Binder substitutions at the surface of a COQ10 START domain protein

The starting design is a helical minibinder of 64 residues. It sits against the coenzyme Q-binding protein COQ10 START domain-containing protein from Methylococcales, whose sequence here may be a single domain.

Target: MSSFHKQVTVHYTADQMYELVNDINAYSTFIPLCVSSEVHEQDHKLRATIKIAKGKIGFGFTTVNTMEKGRSITMNLENGPFKTLKGVWQFNPLGTEECIISLHFDFDFSNKLLGVALGGLFKQLCDSMVESFRKQAAVRYG

Starting binder: DKYLEQLGMTLEDFRQVVRFLLKAPGKARELRKIRARMTPDDFEVFMSLVIRVTKQMEAEEANN

Here is the predicted structure of the unmutated complex.
Amino acid sequence: MSSFHKQVTVHYTADQMYELVNDINAYSTFIPLCVSSEVHEQDHKLRATIKIAKGKIGFGFTTVNTMEKGRSITMNLENGPFKTLKGVWQFNPLGTEECIISLHFDFDFSNKLLGVALGGLFKQLCDSMVESFRKQAAVRYG
Amino acid sequence: DKYLEQLGMTLEDFRQVVRFLLKAPGKARELRKIRARMTPDDFEVFMSLVIRVTKQMEAEEANN
Repeated sequence: MSSFHKQVTVHYTADQMYELVNDINAYSTFIPLCVSSEVHEQDHKLRATIKIAKGKIGFGFTTVNTMEKGRSITMNLENGPFKTLKGVWQFNPLGTEECIISLHFDFDFSNKLLGVALGGLFKQLCDSMVESFRKQAAVRYG
Repeated sequence: DKYLEQLGMTLEDFRQVVRFLLKAPGKARELRKIRARMTPDDFEVFMSLVIRVTKQMEAEEANN
């Protein structure tokens, strides 16, 4: 079992950052490692498919997301090269104009060879996402 | 398949390499040894093939 955790404080509200992070269709326009991102709503569940690549190395995965509006996004594995995958975005207000955004993933790849081959790329994606959202907030909100 | 052509390997040869890596107790160590024996570009291609062929072999086992 591997994990990733990262958080940053930003000068935007939790609601602003939630809406930015939950706009999954936009990911491929500003997250460097994300080559495609799609959202499908089916049976009252939001499905997100993310494809990532760095050079010739890449993979895709699909999660079923549940949201607490303005506070959290929980991502559970539906498809991908994982045995298990669970992720959570949290958006915690700090006063009136700031928040802490945090990303946590617990994951195992479907076998140890895939873990060695892809684990670094997945952690780089997670780190790149947090930084990309921090930067994109200025573009979207000023 | 242009990746196999770049490495000068057949698919059957490459599947044997993947089986070896799957059984190896020190997979990262074996990959570092392989990396030392090729150019960075060839190693990137090699790793792309490792991922793809491993996934294909897993899918074959799930269907059996």

The binder's fourth helix supplies most of the contacts. Toward one end it meets target Lys56, in a loop, and farther along it lies against the target helix bearing Leu113, Leu114, Ala117 and Leu118. Binder helices 2 and 3 also reach Leu113. All structures and changes in binding described here are computational predictions, with no laboratory measurement behind them.

Each variant is built from the running best and compared with it. Substitutions are always in the binder.

1. What happens on changing leucine 21 to tryptophan in helix 2? Predicted affinity falls sharply. Leu21 rests against target Leu113, whereas the tryptophan variant cannot be placed reliably on the target. The large, rigid indole may not fit where two leucines meet.

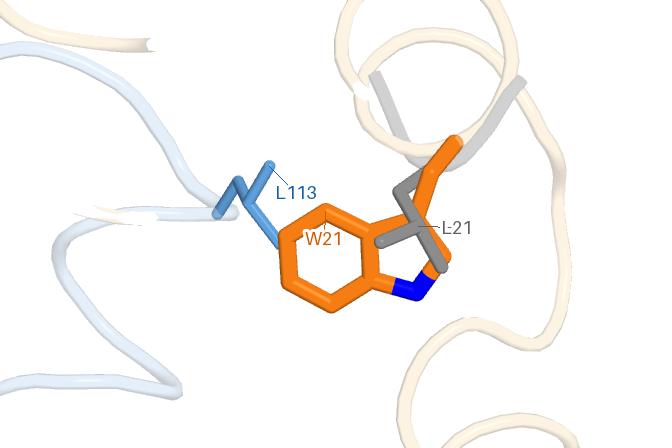
Leucine 21 to tryptophan, overlaid on the earlier pose near target Leu113, with the old side chain gray, the new one orange and the target blue. Here and below, any dashes link polar atoms that lie close in one sampled model; only those that persist from model to model count as bonds in the text.

2. How do valine 50 to threonine and threonine 54 to asparagine fare together in helix 4? The variant ranks lower. The original residues touch target Leu113 and Leu114, respectively, and the new binding position is uncertain. Both substitutions bring more polar groups to a hydrophobic surface, a plausible cost that cannot be divided between them.

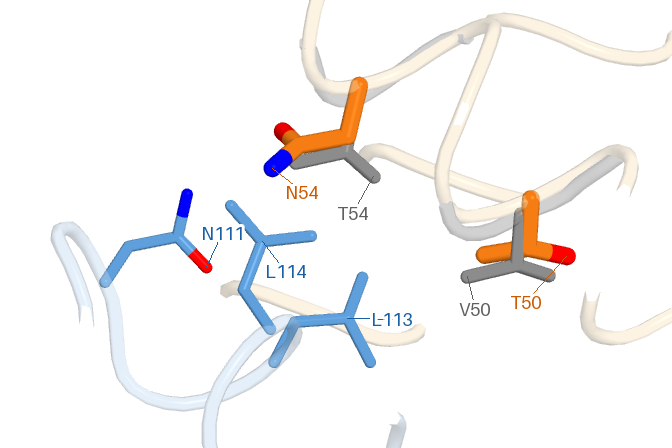
Valine 50 to threonine and threonine 54 to asparagine, overlaid on the earlier pose near target Asn111, Leu113 and Leu114.

3. What about leucine 22 to alanine in helix 2, with glutamate 58 to isoleucine in helix 4? Predicted binding is weaker. Leu22 contacts target Leu113, and Glu58 hydrogen-bonds to target Ser110 and Asn111. No dependable arrangement emerges for the variant. Alanine has less reach and isoleucine's side chain cannot hydrogen-bond, so either could be responsible.

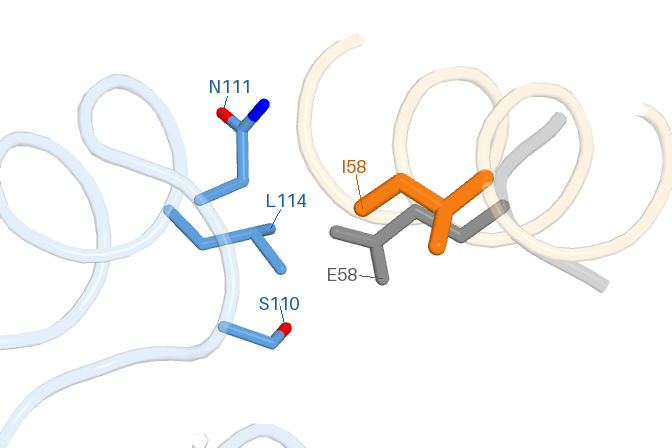
Glutamate 58 to isoleucine, with target Ser110, Asn111 and Leu114.

4. What does valine 45 to methionine do in helix 4? Predicted affinity is lower. Val45 lies against target Lys56, but with the longer, more flexible methionine, the binder's placement becomes uncertain. The contacts leave the cause unexplained.

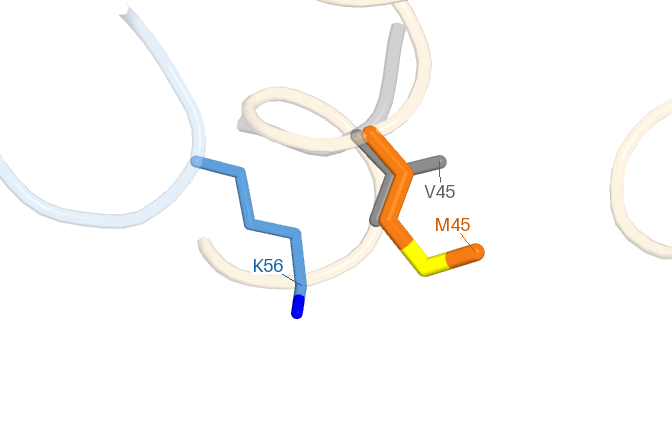
Valine 45 to methionine, with target Lys56.

5. How does aspartate 41 to tyrosine, also in helix 4, compare? It ranks lower. Asp41 forms a salt bridge with target Lys56, and the variant has no reliable bound position. Losing the negative charge or adding a bulky ring may be to blame. The starting design is still the running best.

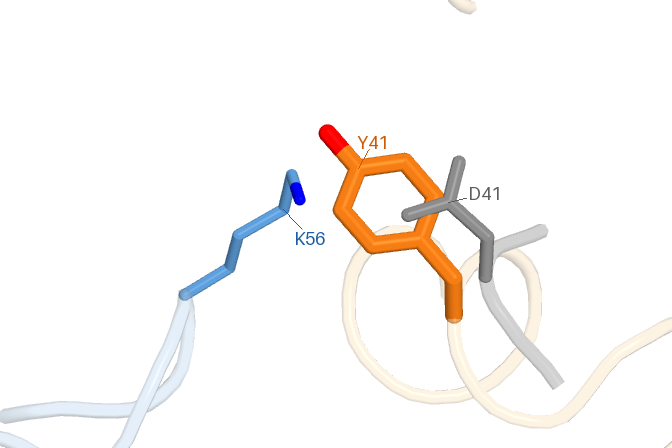
Aspartate 41 to tyrosine, overlaid on the earlier pose near target Lys56.

6. What follows from leucine 22 to glutamate together with serine 48 to alanine? Predicted affinity rises, and both are carried forward. Glu22 keeps leucine's contact with target Leu113 and adds a hydrogen bond to target Asn111. Ala48, in helix 4, still touches target Lys56 but loses serine's hydrogen bond to its backbone, while binder Glu44 loses contact with target Gly55. Glutamate's carbon stem and polar tip seem suited to this mixed surface, though the pair alone cannot show which substitution helps.

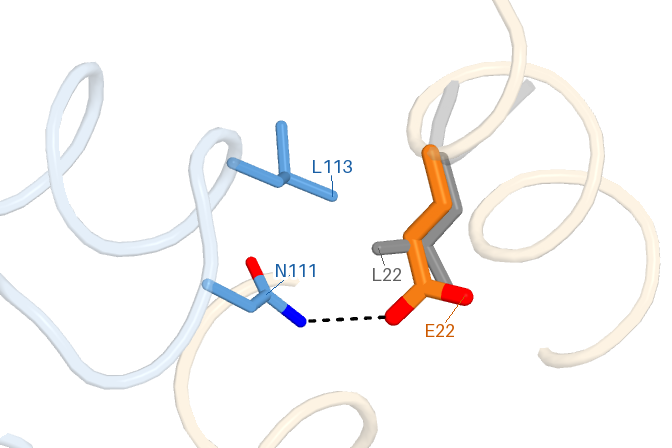
Leucine 22 to glutamate, with target Asn111 and Leu113.

7. What is the effect of phenylalanine 14 to methionine in helix 2? Predicted binding is stronger, and Met14 joins the running best. Neither residue makes steady contact with the target, so the contacts do not explain the gain. A change in the binder's internal packing is one possibility.

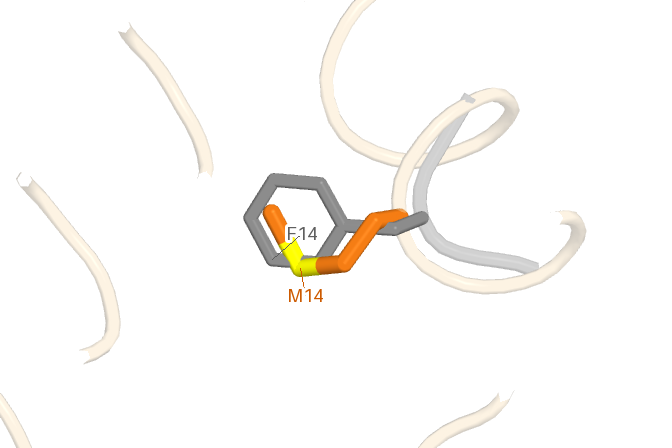
Phenylalanine 14 to methionine, with no target residue near enough to be drawn.

8. How do lysine 27 to phenylalanine in helix 3 and glutamate 44 to lysine in helix 4 fare? The variant ranks much lower. Lys27 lies along target Lys112 and Leu113, while Glu44 touches target Lys56 and hydrogen-bonds to its backbone. The variant's placement is unreliable. A new positive charge might repel Lys56, or the ring might fit poorly where a flexible chain lay.

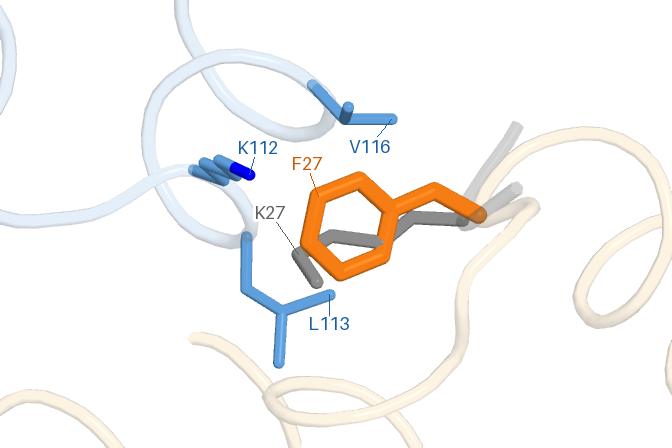
Lysine 27 to phenylalanine, with target Lys112, Leu113 and Val116.

9. What happens with glutamate 58 to methionine alone? Predicted affinity drops steeply. Met58 touches target Ser110 and Asn111 but loses glutamate's hydrogen bonds to them. Elsewhere, binder Glu22 regains its bond to Asn111, absent in the running best, and binder Glu44 touches target Gly55 again, yet these do not compensate. This target loop appears to need a polar partner at position 58.

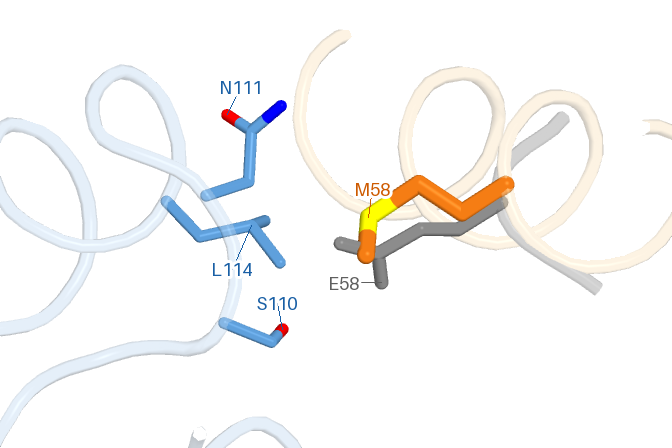
Glutamate 58 to methionine, with target Ser110, Asn111 and Leu114.

10. And lysine 55 to methionine, in the same helix? Predicted affinity is much higher, so Met55 is kept. Lys55 touches target Leu114, and methionine holds that contact while also reaching target Pro81. Binder Glu22 again hydrogen-bonds to target Asn111. Methionine offers a long, flexible chain without a charge to bury, which probably suits these nonpolar neighbours.

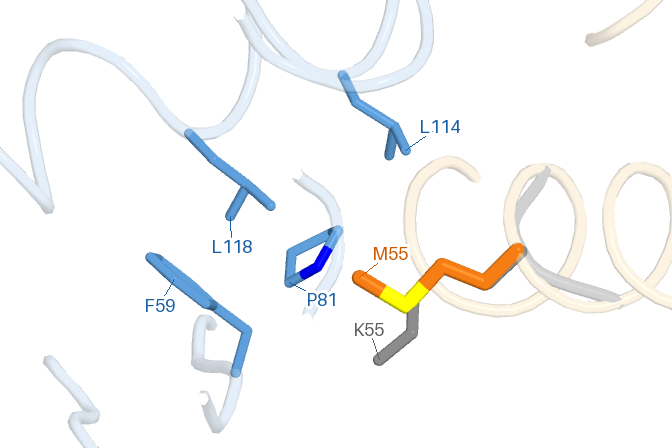
Lysine 55 to methionine, with target Phe59, Pro81, Leu114 and Leu118.

11. What comes of valine 50 to leucine? Predicted binding is essentially unchanged, and Val50 stays. Both side chains meet target Leu113. Binder Met47 takes up a contact with target Ile57 as binder Ile51 loses it, and Glu22's hydrogen bond to target Asn111 disappears. The position seems to accept either aliphatic residue.

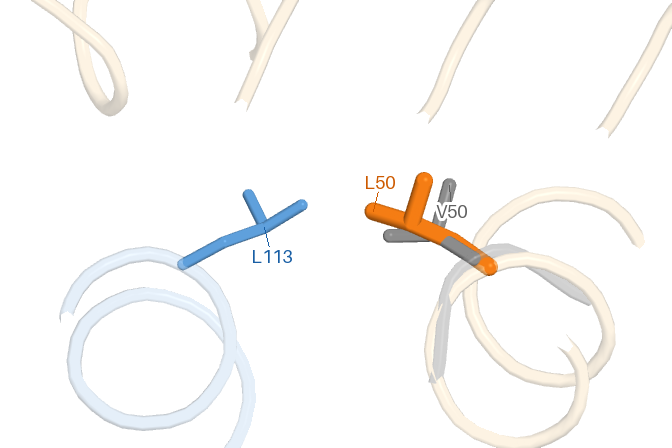
Valine 50 to leucine, with target Leu113.

12. How does isoleucine 51 to tryptophan fare, midway along helix 4? It ranks far lower. Ile51 nestles among target Ile57, Ala117 and Leu118, whereas the variant finds no trustworthy position. Tryptophan is hydrophobic too, so its bulk and shape are the likelier problem.

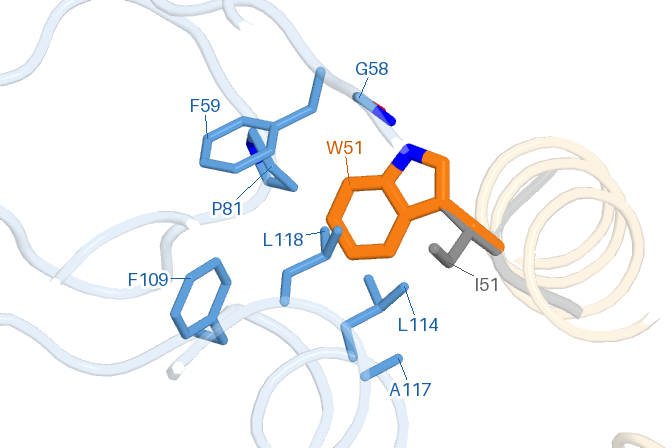
Isoleucine 51 to tryptophan, overlaid on the earlier pose among target residues including Phe59, Leu114, Ala117 and Leu118.

13. What does alanine 48 to serine do? Predicted affinity holds about level, and Ala48 remains. Serine keeps the contact with target Lys56 and restores the hydrogen bond to its backbone, apparently with little net benefit. This suggests that Glu22 supplied the gain in variant 6, although the surrounding design has since changed.

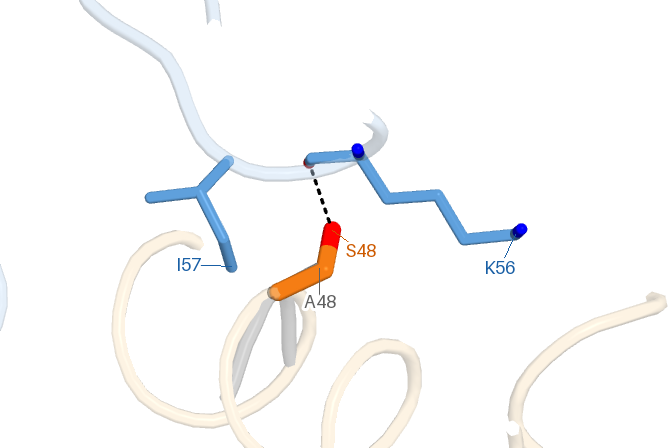
Alanine 48 to serine, with target Lys56 and Ile57.

14. What about valine 45 to histidine? The variant ranks about the same and is not adopted. Histidine touches target Lys56 as valine does, while binder Asp41 loses its salt bridge to that lysine. The bridge therefore seems dispensable here, and its loss may not fully explain variant 5. Histidine is also larger than valine, so size alone is unlikely to explain methionine's result in the earlier design.

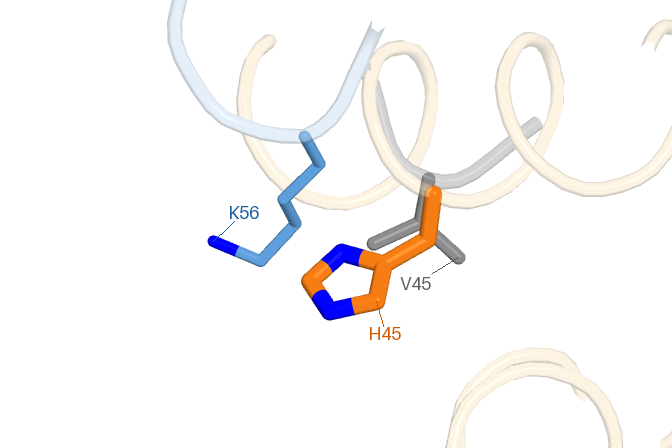
Valine 45 to histidine, with target Lys56.

15. What results from tyrosine 3 to arginine in helix 1, with leucine 31 to tyrosine in helix 3? Predicted binding is much weaker. Tyr3 rests against target Lys56, but Arg3 has no steady target contact. Leu31 only grazes target Leu113 and Val116, while Tyr31 presses against both and hydrogen-bonds to Leu113's backbone. Trading the ring near Lys56 for a positive charge may outweigh these additions, though Tyr31 could carry its own cost.

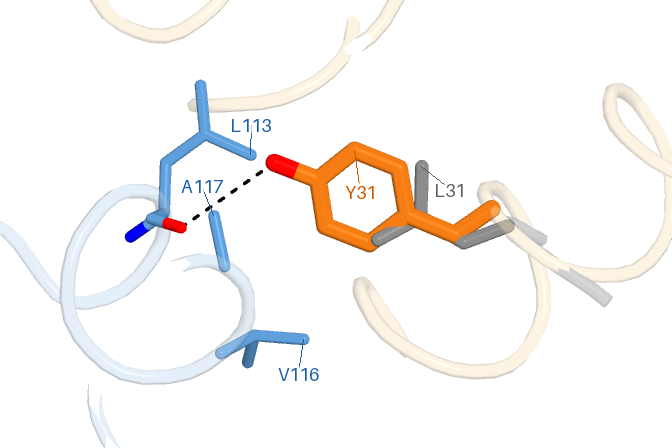
Leucine 31 to tyrosine, with target Leu113, Val116 and Ala117.

16. How do glutamate 22 to serine and glutamate 58 to lysine compare? Predicted affinity falls a long way. Glu22 touches target Leu113 and hydrogen-bonds to target Asn111, while Glu58 bonds to target Ser110. Both bonds vanish, leaving Ser22 just brushing Leu113 and Lys58 just brushing Asn111. Serine is probably too short, and lysine's side chain cannot accept hydrogen bonds as glutamate's does, but their effects are not separated.

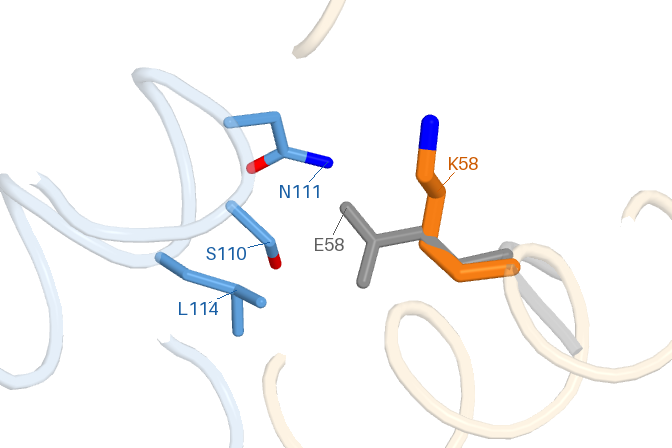
Glutamate 58 to lysine, with target Ser110, Asn111 and Leu114.

17. What happens with methionine 47 to phenylalanine and glutamate 58 to tryptophan, both in helix 4? The variant ranks much lower. Phe47 keeps methionine's contact with target Ala117 and adds target Ile57, while Trp58 touches target Ser110 without glutamate's hydrogen bond. Binder Met55 gains target Phe59, and binder Asp41 loses its salt bridge. The missing bond at position 58 echoes variant 9, though Phe47 may also contribute.

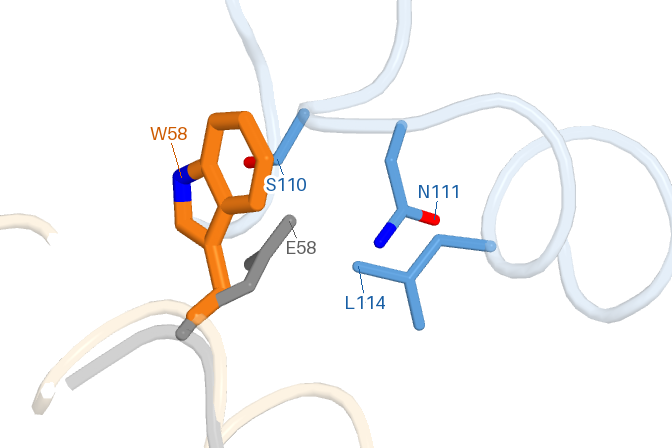
Glutamate 58 to tryptophan, with target Ser110, Asn111 and Leu114.

The best design overall is variant 10, carrying phenylalanine 14 to methionine, leucine 22 to glutamate, serine 48 to alanine and lysine 55 to methionine. It ranks far higher than the start, and its interface is predicted with confidence.

Final binder: DKYLEQLGMTLEDMRQVVRFLEKAPGKARELRKIRARMTPDDFEVFMALVIRVTMQMEAEEANN

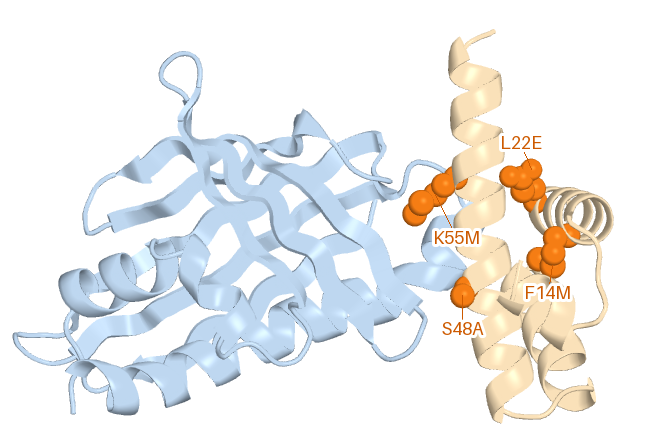
The final complex, with the target pale blue, the binder pale orange and side chains that differ from the start as orange spheres.

Against this target, the predictions favor moderately sized nonpolar side chains on the hydrophobic patch: binder Leu21 and valine or leucine at 50 against target Leu113, Ile51 among target Ile57, Ala117 and Leu118, and Met55 against target Pro81 and Leu114. Away from the interface, they prefer Met14 to phenylalanine.

Beside that patch, they favor glutamates at binder positions 58 and 22, facing target Ser110 and Asn111. Every variant that replaces Glu58 ranks lower, although only methionine is tried alone. Around target Lys56, they support keeping binder Tyr3, Asp41 and Glu44, with alanine or serine at 48 and valine or histidine at 45.

The predictions disfavor tryptophan at 21 or 51, tyrosine at 41 and methionine at 45 or 58. Less certainly, since the evidence comes from paired substitutions, they also argue against added polarity at 50 and 54 and new positive charges near target Lys56.